Fitting a nanobody to a greasy cleft with a polar rim on an FMN-dependent NADH:quinone oxidoreductase

The target is an FMN-dependent NADH:quinone oxidoreductase from Bradyrhizobium sp., and the binder is a nanobody. The site poses a mixed chemical problem. Leu50, Leu55, Phe116, Phe164 and Pro123 offer greasy surface, and Tyr118 adds an aromatic ring with a polar hydroxyl. Around them lie groups that want polar partners: Gln59 on a helix, Ser117 on a strand, and the acidic Glu120 in a loop. A binder has to bury the first kind of surface without leaving the second kind unsatisfied.

Everything said here about structure or binding was computed, not measured in a laboratory.

Target sequence: MKLLHIDSSIAGVGSVTRELSAEIVALLKGADKSWNVIYRDLVAEPLSHLTGGYLAALQGAPADQAVQADVGAGLAVMEDFLAADVIVIGAPMYNFGVPSQLKAWIDRLAVPGKTFSYGEHGPVGLCKGKKVIVASARGGIFSAGSPLAALDHQENYLLSFFGFLGIAEISFVRAEGVALGPVVRAKAIAAAKEHAAKLAA

Starting nanobody sequence: QVQLQESGGGLVQPGGSLRLSCAASGFTVSATELRWYRQAPGEEREFVAFISGGDGSTNYADSVKGRFTISRDNGKNTLYLQMNSLKPEDTAVYFCVAALMPFIESWGQGTQVTVSS

Folding the sequences together gives this model.
Amino acid sequence: MKLLHIDSSIAGVGSVTRELSAEIVALLKGADKSWNVIYRDLVAEPLSHLTGGYLAALQGAPADQAVQADVGAGLAVMEDFLAADVIVIGAPMYNFGVPSQLKAWIDRLAVPGKTFSYGEHGPVGLCKGKKVIVASARGGIFSAGSPLAALDHQENYLLSFFGFLGIAEISFVRAEGVALGPVVRAKAIAAAKEHAAKLAA
Amino acid sequence: QVQLQESGGGLVQPGGSLRLSCAASGFTVSATELRWYRQAPGEEREFVAFISGGDGSTNYADSVKGRFTISRDNGKNTLYLQMNSLKPEDTAVYFCVAALMPFIESWGQGTQVTVSS
């Protein structure tokens, strides 16, 4: 089975999502020895912004060397995504949404005929059977029932995007309030790791 | 630049046939998800037919199944819509559409089909 592990935190040492995504992968591998893990660090090796030239070239338009290289990178991203049975994504909340580096990766995944198709009633996702686990972190408290819940454009976006591709199994291993002091941070991380252990069991 | 140009519309009697063509430039029809839509006066655009860029699989609106056939000619880089057993309800401007991303598409200018006696 293939596991795709994605990190997108701009923080190095002390990144909550890098710690949580690594923990999730370790727990999955401990429970099932058959996992073949492909890792991408979207900060260390970022994808370019989406361009009109890139989209045209995917459709067969002539392209210069720079666009051809970008198409190659996008096809490699798509190959890894299509092959994966489980995707583990480290996604910190930046400015209420996903990191820009993660968004650039997401922009490579919605391709007609590969990850969604068209029918009489609009688009239909083609990625049924995949599972997504998000290592989700945020400085404040954004979960349901909190005063800031309506501002969570990070988890709601990811839920909507992968749902559009037909992925029904998406889980959020969440550490929130990580900027509210060391005690709150430590409790949030410990609870997230406990949750991750239950998902991997 | 991706460009689409429809042709083949016209006036036809009920029960008649027309073949619409969509000439493509700036991209390859065999590599592209392609669709036909139509719009009658005062109505929203309506899906008609789809052809996959890869395996050539097709899908049709229920209102046209068995009467319309979508196809392509890769050598001419052209998409077709064969319309048989035409009805007055088929009167519309017909557009060919190339998909780029979800809800981001390239549209032709349209060709008028009028079905009346």

In the starting model, the binder's CDR1 placed Phe27 and Thr28 at Gln59, Glu33 at Pro112 and Gly113, and Arg35 at Tyr118. Phe50 in CDR2 also lay against Tyr118. CDR3 supplied Ala99 at Pro112 and Tyr118, Met101 at Leu50 and Leu55, Pro102 at Ala110, Phe116 and Phe164, and Phe103 at Pro123. From the framework, Phe47 met Gly119 and Glu120, while Asp62 made a backbone hydrogen bond to Glu120 despite carrying the same negative charge.

Trial 1 tested F27W, in CDR1. Predicted affinity rose, and Trp27 joined the parent sequence. Phe27 had rested on the target's Gln59, and Trp27 did the same, while the binder's Leu100 gained a contact with Gln59 as well. A likely reason is that the larger aromatic ring covers more of the Gln59 side chain.

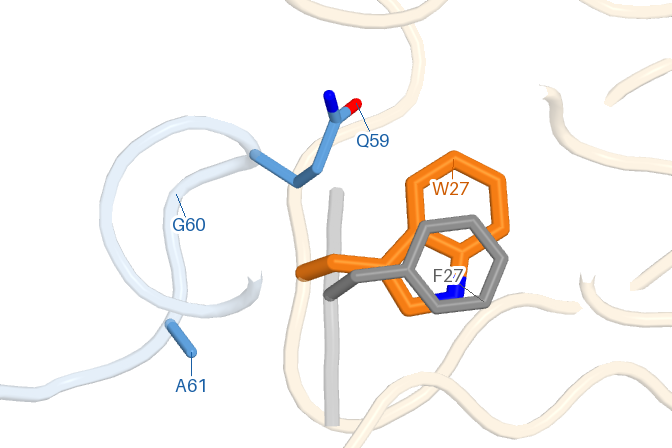
Close-up of F27W near the target's Gln59, Gly60 and Ala61, with the old side chain in gray, the new one in orange and the target's residues in blue. Throughout, dashed lines are the polar contacts of just the one model drawn; the text goes by what most predictions agree on, which may be fewer bonds.

Trial 2 tested A99L, in CDR3. Predicted affinity fell, so the parent sequence kept Ala99. Alanine had touched Pro112 and Tyr118; leucine held both and reached Phe116 too. Elsewhere, though, the binder's Phe103 lost its contact with Pro123. The bulkier side chain may have gained grease in one place at the expense of another.

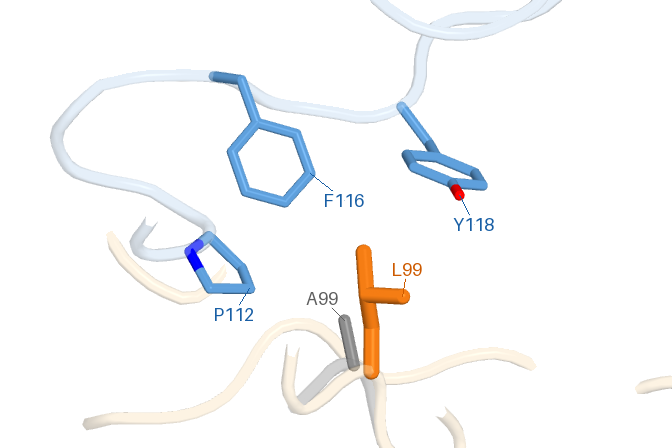
Close-up of A99L beside the target's Pro112, Phe116 and Tyr118.

Trial 3 combined W27Q + A99F + E105L, one substitution in CDR1 and two in CDR3. Predicted affinity fell by a large margin, and the parent sequence stood. In the parent, Trp27 covered Gln59, Ala99 sat against Pro112 and Tyr118, and Glu105 came only marginally near Tyr118. The variant gave no reliable model of the complex, so its new contacts cannot be read. Losing the aromatic ring at position 27 may have hurt, but the three changes cannot be separated.

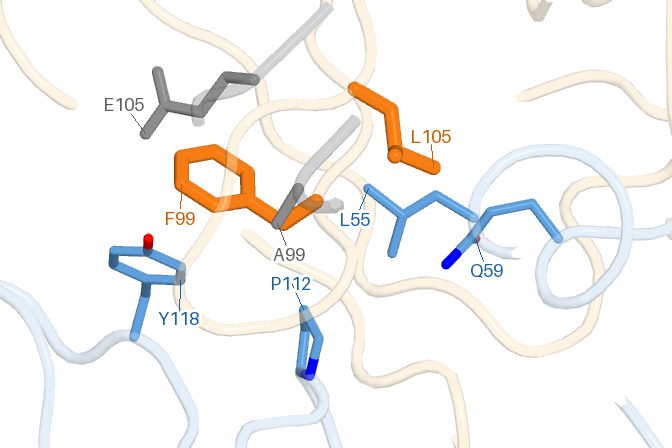
Close-up of A99F and E105L, laid onto the earlier design's pose, with the target's Leu55, Gln59, Pro112 and Tyr118.

Trial 4 combined T32S + E33P + L100E, two substitutions in CDR1 and one in CDR3. Predicted affinity fell, and none of the three was kept. In the parent, Thr32 hydrogen-bonded to Gln59 and touched it, Glu33 hydrogen-bonded to Ser117 and lay against Pro112, and Leu100 covered part of Gln59. No trustworthy pose came back for the variant. Proline has no side-chain group that could replace glutamate's hydrogen bond, which may be part of the cost, but the trial does not isolate it.

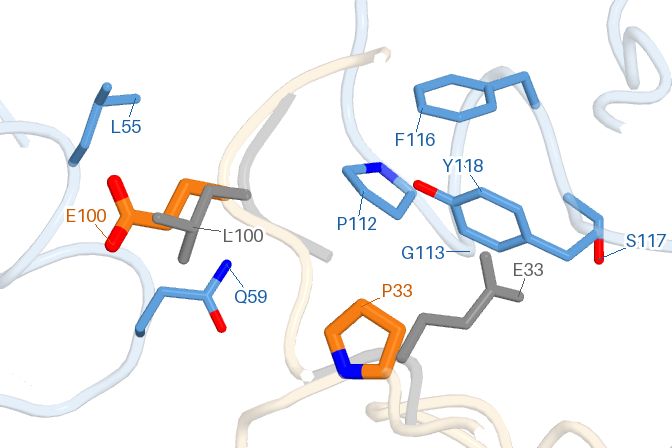
Close-up of E33P and L100E with the target's Leu55, Gln59, Pro112, Gly113, Phe116, Ser117 and Tyr118.

Trial 5 combined N59V + M101F + P102T, the first in CDR2 and the others in CDR3. Predicted affinity fell, leaving the parent sequence unchanged. Asn59 had only grazed Gly119 and Glu120, and Val59 kept just a faint contact with Glu120. Phe101 met Leu50 and Leu55 as Met101 had. Thr102 still touched Phe116 and Phe164 but lost Ala110. That lost contact, and threonine's greater polarity in a greasy spot, could have contributed, though the blame cannot be assigned to one residue.

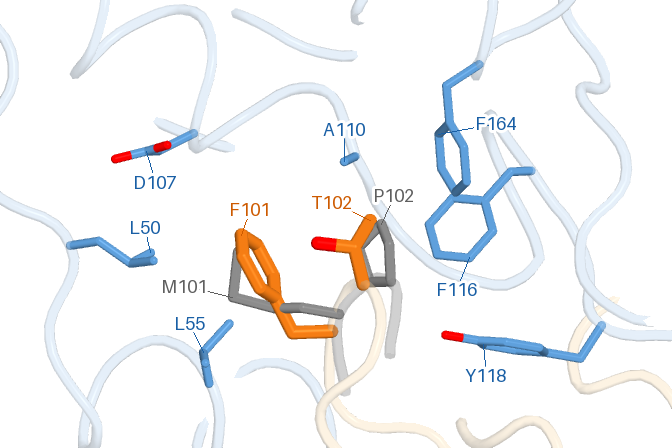
Close-up of M101F and P102T with the target's Leu50, Leu55, Asp107, Ala110, Phe116, Tyr118 and Phe164.

Trial 6 tested L100W, in CDR3. Predicted affinity was essentially unchanged, and Leu100 stayed in the parent sequence. Leucine had rested against Gln59, and tryptophan did likewise. Both are large and mostly nonpolar, so it seems that either can cover this part of the helix, with no evident return on the extra size.

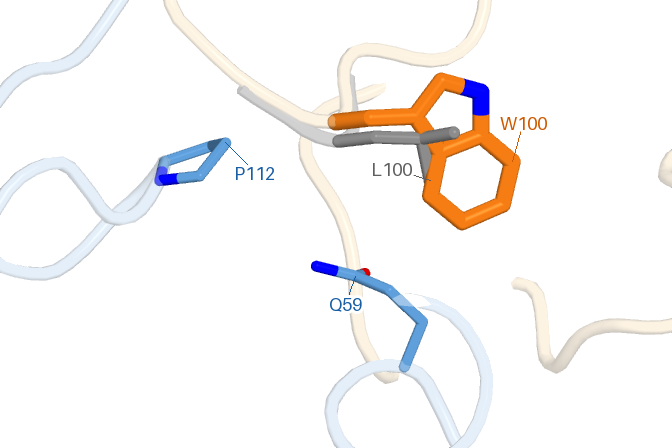
Close-up of L100W with the target's Gln59 and Pro112.

Trial 7 tested T32S, in CDR1, this time alone. Predicted affinity rose, and Ser32 entered the parent sequence beside Trp27. Threonine had both hydrogen-bonded to Gln59 and touched it with the rest of its side chain; serine kept only the hydrogen bond. The contacts therefore show a small loss and do not explain the gain. What they do show is that the hydroxyl, which the two residues share, kept its partner.

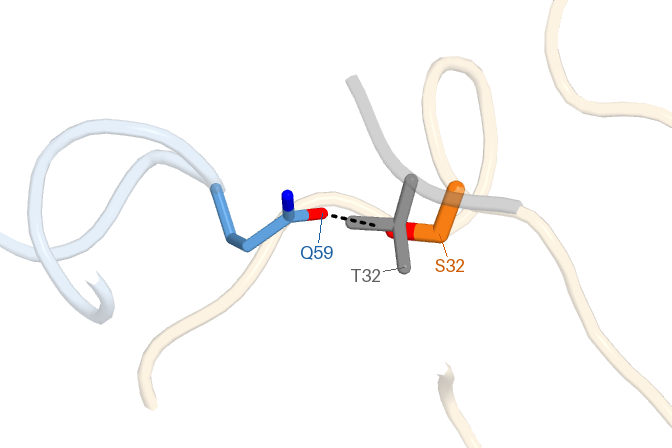
Close-up of T32S with the target's Gln59.

Trial 8 returned to A99L, now in a parent sequence carrying Trp27 and Ser32. Predicted affinity fell again, and Ala99 remained. As before, leucine added Phe116 to the contacts with Pro112 and Tyr118, and Phe103 lost Pro123. The binder's Phe50 picked up a contact with Gly119, which evidently did not make up the difference. The repeat suggests that the cost of leucine had little to do with positions 27 and 32.

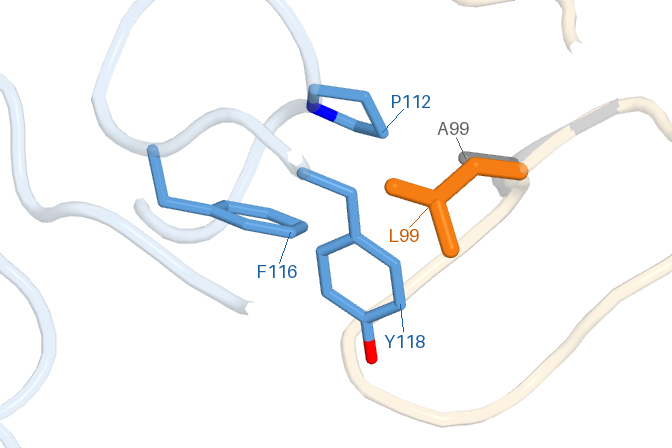
Close-up of A99L, in the updated parent sequence, with the target's Pro112, Phe116 and Tyr118.

Trial 9 tested R35Y, in CDR1. Predicted affinity fell, so Arg35 was retained. Arginine had lain against Tyr118. Tyrosine did so too, and its side chain added a hydrogen bond to the backbone of Tyr118, but the binder's Phe50 lost its own contact with that residue. One reading is that two aromatic side chains, at positions 35 and 50, were competing for the same patch of the target.

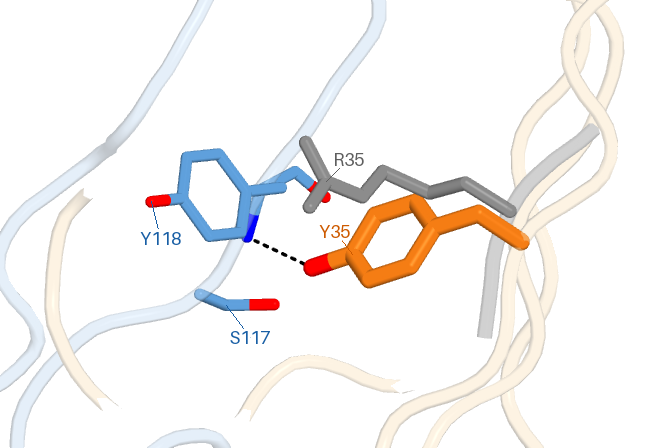
Close-up of R35Y with the target's Ser117 and Tyr118.

Trial 10 combined R35Y + F50V + A99L, in CDR1, CDR2 and CDR3 respectively. Predicted affinity rose by a large margin, and all three substitutions passed into the parent sequence. Tyr35 now hydrogen-bonded to Ser117 as well as to the backbone of Tyr118, while still lying against Tyr118. Val50 kept only a slight touch on Tyr118, where Phe50 had made a fuller contact. Leu99 met Pro112, Phe116 and Tyr118, this time with Phe103 still on Pro123. Glu105 gained a hydrogen bond to Tyr118, Ala31 reached Gln59 and Ala61 reached Glu120. Against that, Gly26 lost a backbone hydrogen bond with the target's Ala61, and Glu33 lost its contact with Gly113.

Tyr35 and Leu99 had each lowered predicted affinity when introduced alone, so the benefit appears to belong to the combination. The smaller valine may make room for both, but F50V was never tried by itself, and that remains an inference.

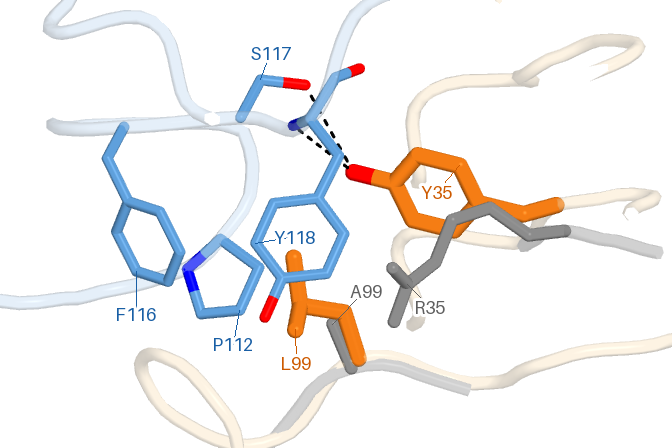
Close-up of A99L and R35Y with the target's Pro112, Phe116, Ser117 and Tyr118.

Trial 11 combined T28I + P102G + F103E, one substitution in CDR1 and two in CDR3. Predicted affinity fell by a large margin, and the parent sequence was unchanged. Thr28 had shared a backbone-to-backbone hydrogen bond with Gln59, Pro102 had filled the space by Ala110, Phe116 and Phe164, and Phe103 had covered Pro123 and Phe164 while its backbone hydrogen-bonded to Tyr118. The variant had no dependable pose. Replacing greasy side chains with a bare glycine and a charged glutamate is a plausible cause, though the shares are unknown.

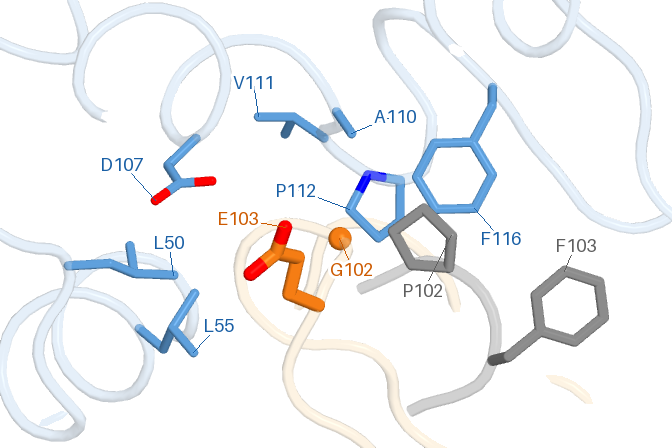
Close-up of F103E and P102G, laid onto the earlier design's pose, with the target's Leu50, Leu55, Asp107, Ala110, Val111, Pro112 and Phe116.

Trial 12 combined S32G + E33V + Y35R, all in CDR1. Predicted affinity dropped sharply, and the three were discarded. In the parent, Ser32 hydrogen-bonded to Gln59, Glu33 to Ser117, and Tyr35 to both Ser117 and the backbone of Tyr118. The variant's pose was too uncertain to interpret. Glycine and valine have no polar side-chain group to stand in for serine and glutamate, so lost hydrogen bonds are a reasonable suspicion for the group as a whole.

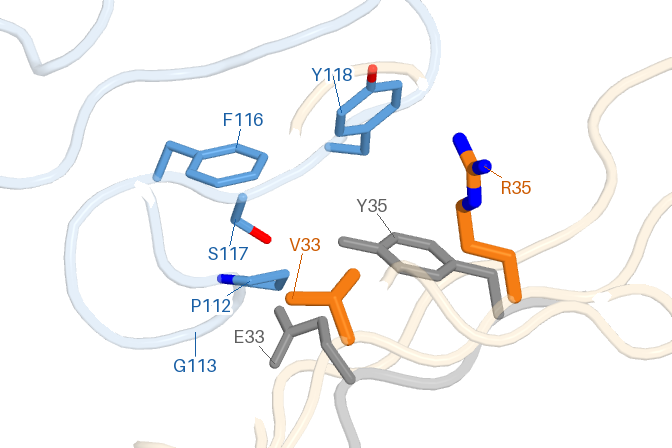
Close-up of E33V and Y35R with the target's Pro112, Gly113, Phe116, Ser117 and Tyr118.

Trial 13 tested F103L, in CDR3. Predicted affinity fell by a large margin, and Phe103 stayed. The backbone hydrogen bond to Tyr118 survived, as it does not depend on the side chain, but the contacts with Pro123 and Phe164 both disappeared. Leucine is greasy too, so the likely shortfall is in the size and aromatic character of phenylalanine.

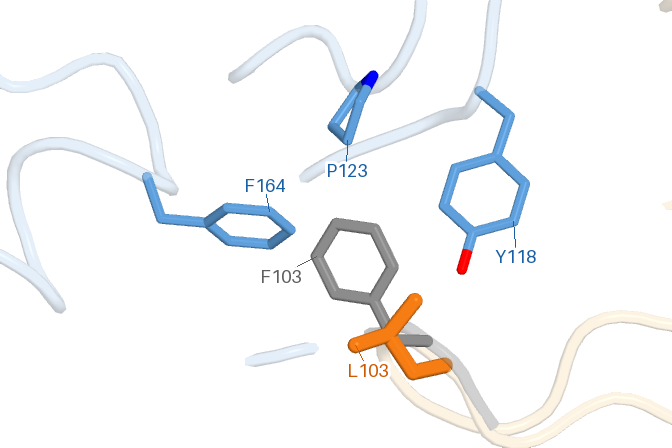
Close-up of F103L with the target's Tyr118, Pro123 and Phe164.

Trial 14 tested E105W, in CDR3. Predicted affinity fell, and Glu105 was kept. Glutamate had both hydrogen-bonded to Tyr118 and lain against it. Tryptophan retained the contact without the hydrogen bond, and the neighboring Phe103 lost its hold on Pro123. The added aromatic surface apparently did not repay those two losses.

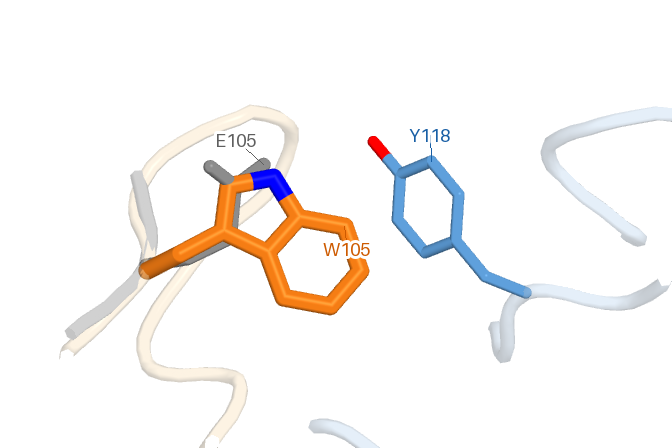
Close-up of E105W with the target's Tyr118.

Trial 15 tested E33N, in CDR1. Predicted affinity fell by a large margin, so the parent sequence kept Glu33. Asparagine still touched Pro112 but no longer hydrogen-bonded to Ser117. It is polar, yet shorter than glutamate and uncharged, so polarity alone seems not to be enough at this position.

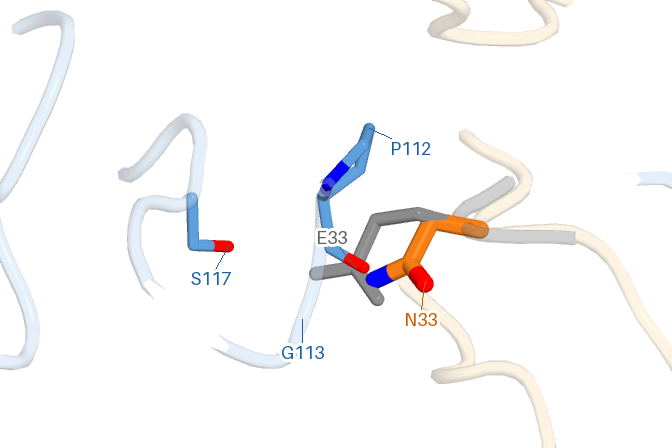
Close-up of E33N with the target's Pro112, Gly113 and Ser117.

Trial 16 tested L99G, in CDR3. Predicted affinity fell by a large margin, and Leu99 remained. Leucine had covered Pro112, Phe116 and Tyr118; glycine left only faint contacts with Gln59 and Pro112. Glu33 regained Gly113 and Phe47 reached Tyr118, but these did not compensate. The simplest inference is that, without a side chain here, greasy target surface goes uncovered.

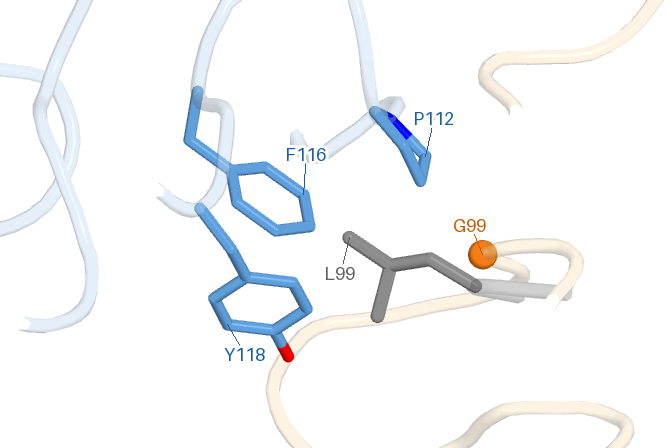
Close-up of L99G with the target's Pro112, Phe116 and Tyr118.

Trial 17 combined W27N + S32Q + F103I, two substitutions in CDR1 and one in CDR3. Predicted affinity fell by a large margin, and the parent sequence held. Trp27 had covered Gln59, Ser32 had hydrogen-bonded to it, and Phe103 had filled the space by Pro123 and Phe164. No clear pose emerged for the variant. Two aromatic side chains were lost at once, which may explain much of the fall, but the trial cannot divide it among the three.

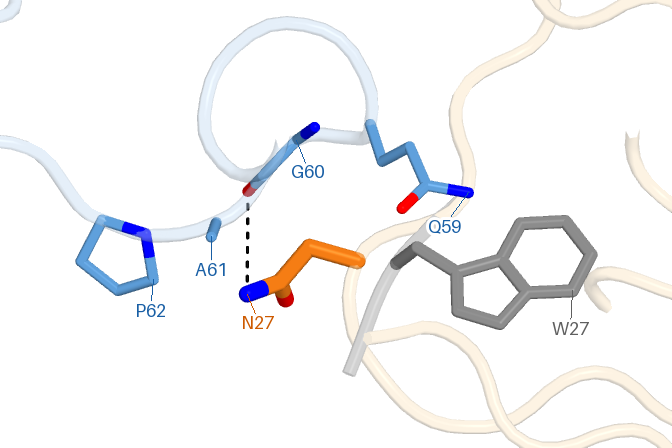
Close-up of W27N with the target's Gln59, Gly60, Ala61 and Pro62.

The best design overall was therefore the one formed in trial 10. It carries F27W + T32S + R35Y + F50V + A99L relative to the start, and its predicted affinity is higher by a large margin.

Final nanobody sequence: QVQLQESGGGLVQPGGSLRLSCAASGWTVSASELYWYRQAPGEEREFVAVISGGDGSTNYADSVKGRFTISRDNGKNTLYLQMNSLKPEDTAVYFCVALLMPFIESWGQGTQVTVSS

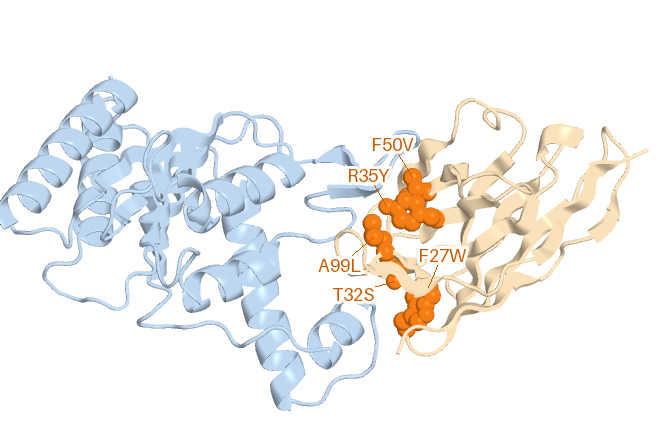
The whole final complex, with the target in pale blue, the binder in pale orange, and the side chains that differ from the start shown as orange spheres.

What does this target want from a binder? At the Gln59 helix, the predictions favor a large aromatic at position 27, with tryptophan ahead of phenylalanine, and a small hydroxyl side chain at 32, with serine ahead of threonine. Position 100 accepts leucine or tryptophan about equally.

At Ser117 and Tyr118, they favor glutamate at 33, where even asparagine was costly, and glutamate at 105, where tryptophan did worse. Tyrosine at 35 and leucine at 99 are favored together with valine at 50; with phenylalanine at 50, each was predicted to weaken binding when added alone. Once that trio is in place, glycine at 99 is a poor choice.

For the greasy pocket, phenylalanine at 103 is strongly favored over leucine. Methionine at 101 and proline at 102 keep good contacts with the leucines and phenylalanines there, but their replacements were tried only in groups, so the case for them is weaker. Asp62 sits close to the like-charged Glu120 and was never varied, which leaves an open question.

The predictions advise against trading the aromatic at 103 for a smaller side chain, giving up the hydrogen bond to Ser117, or judging positions 35, 50 and 99 one at a time.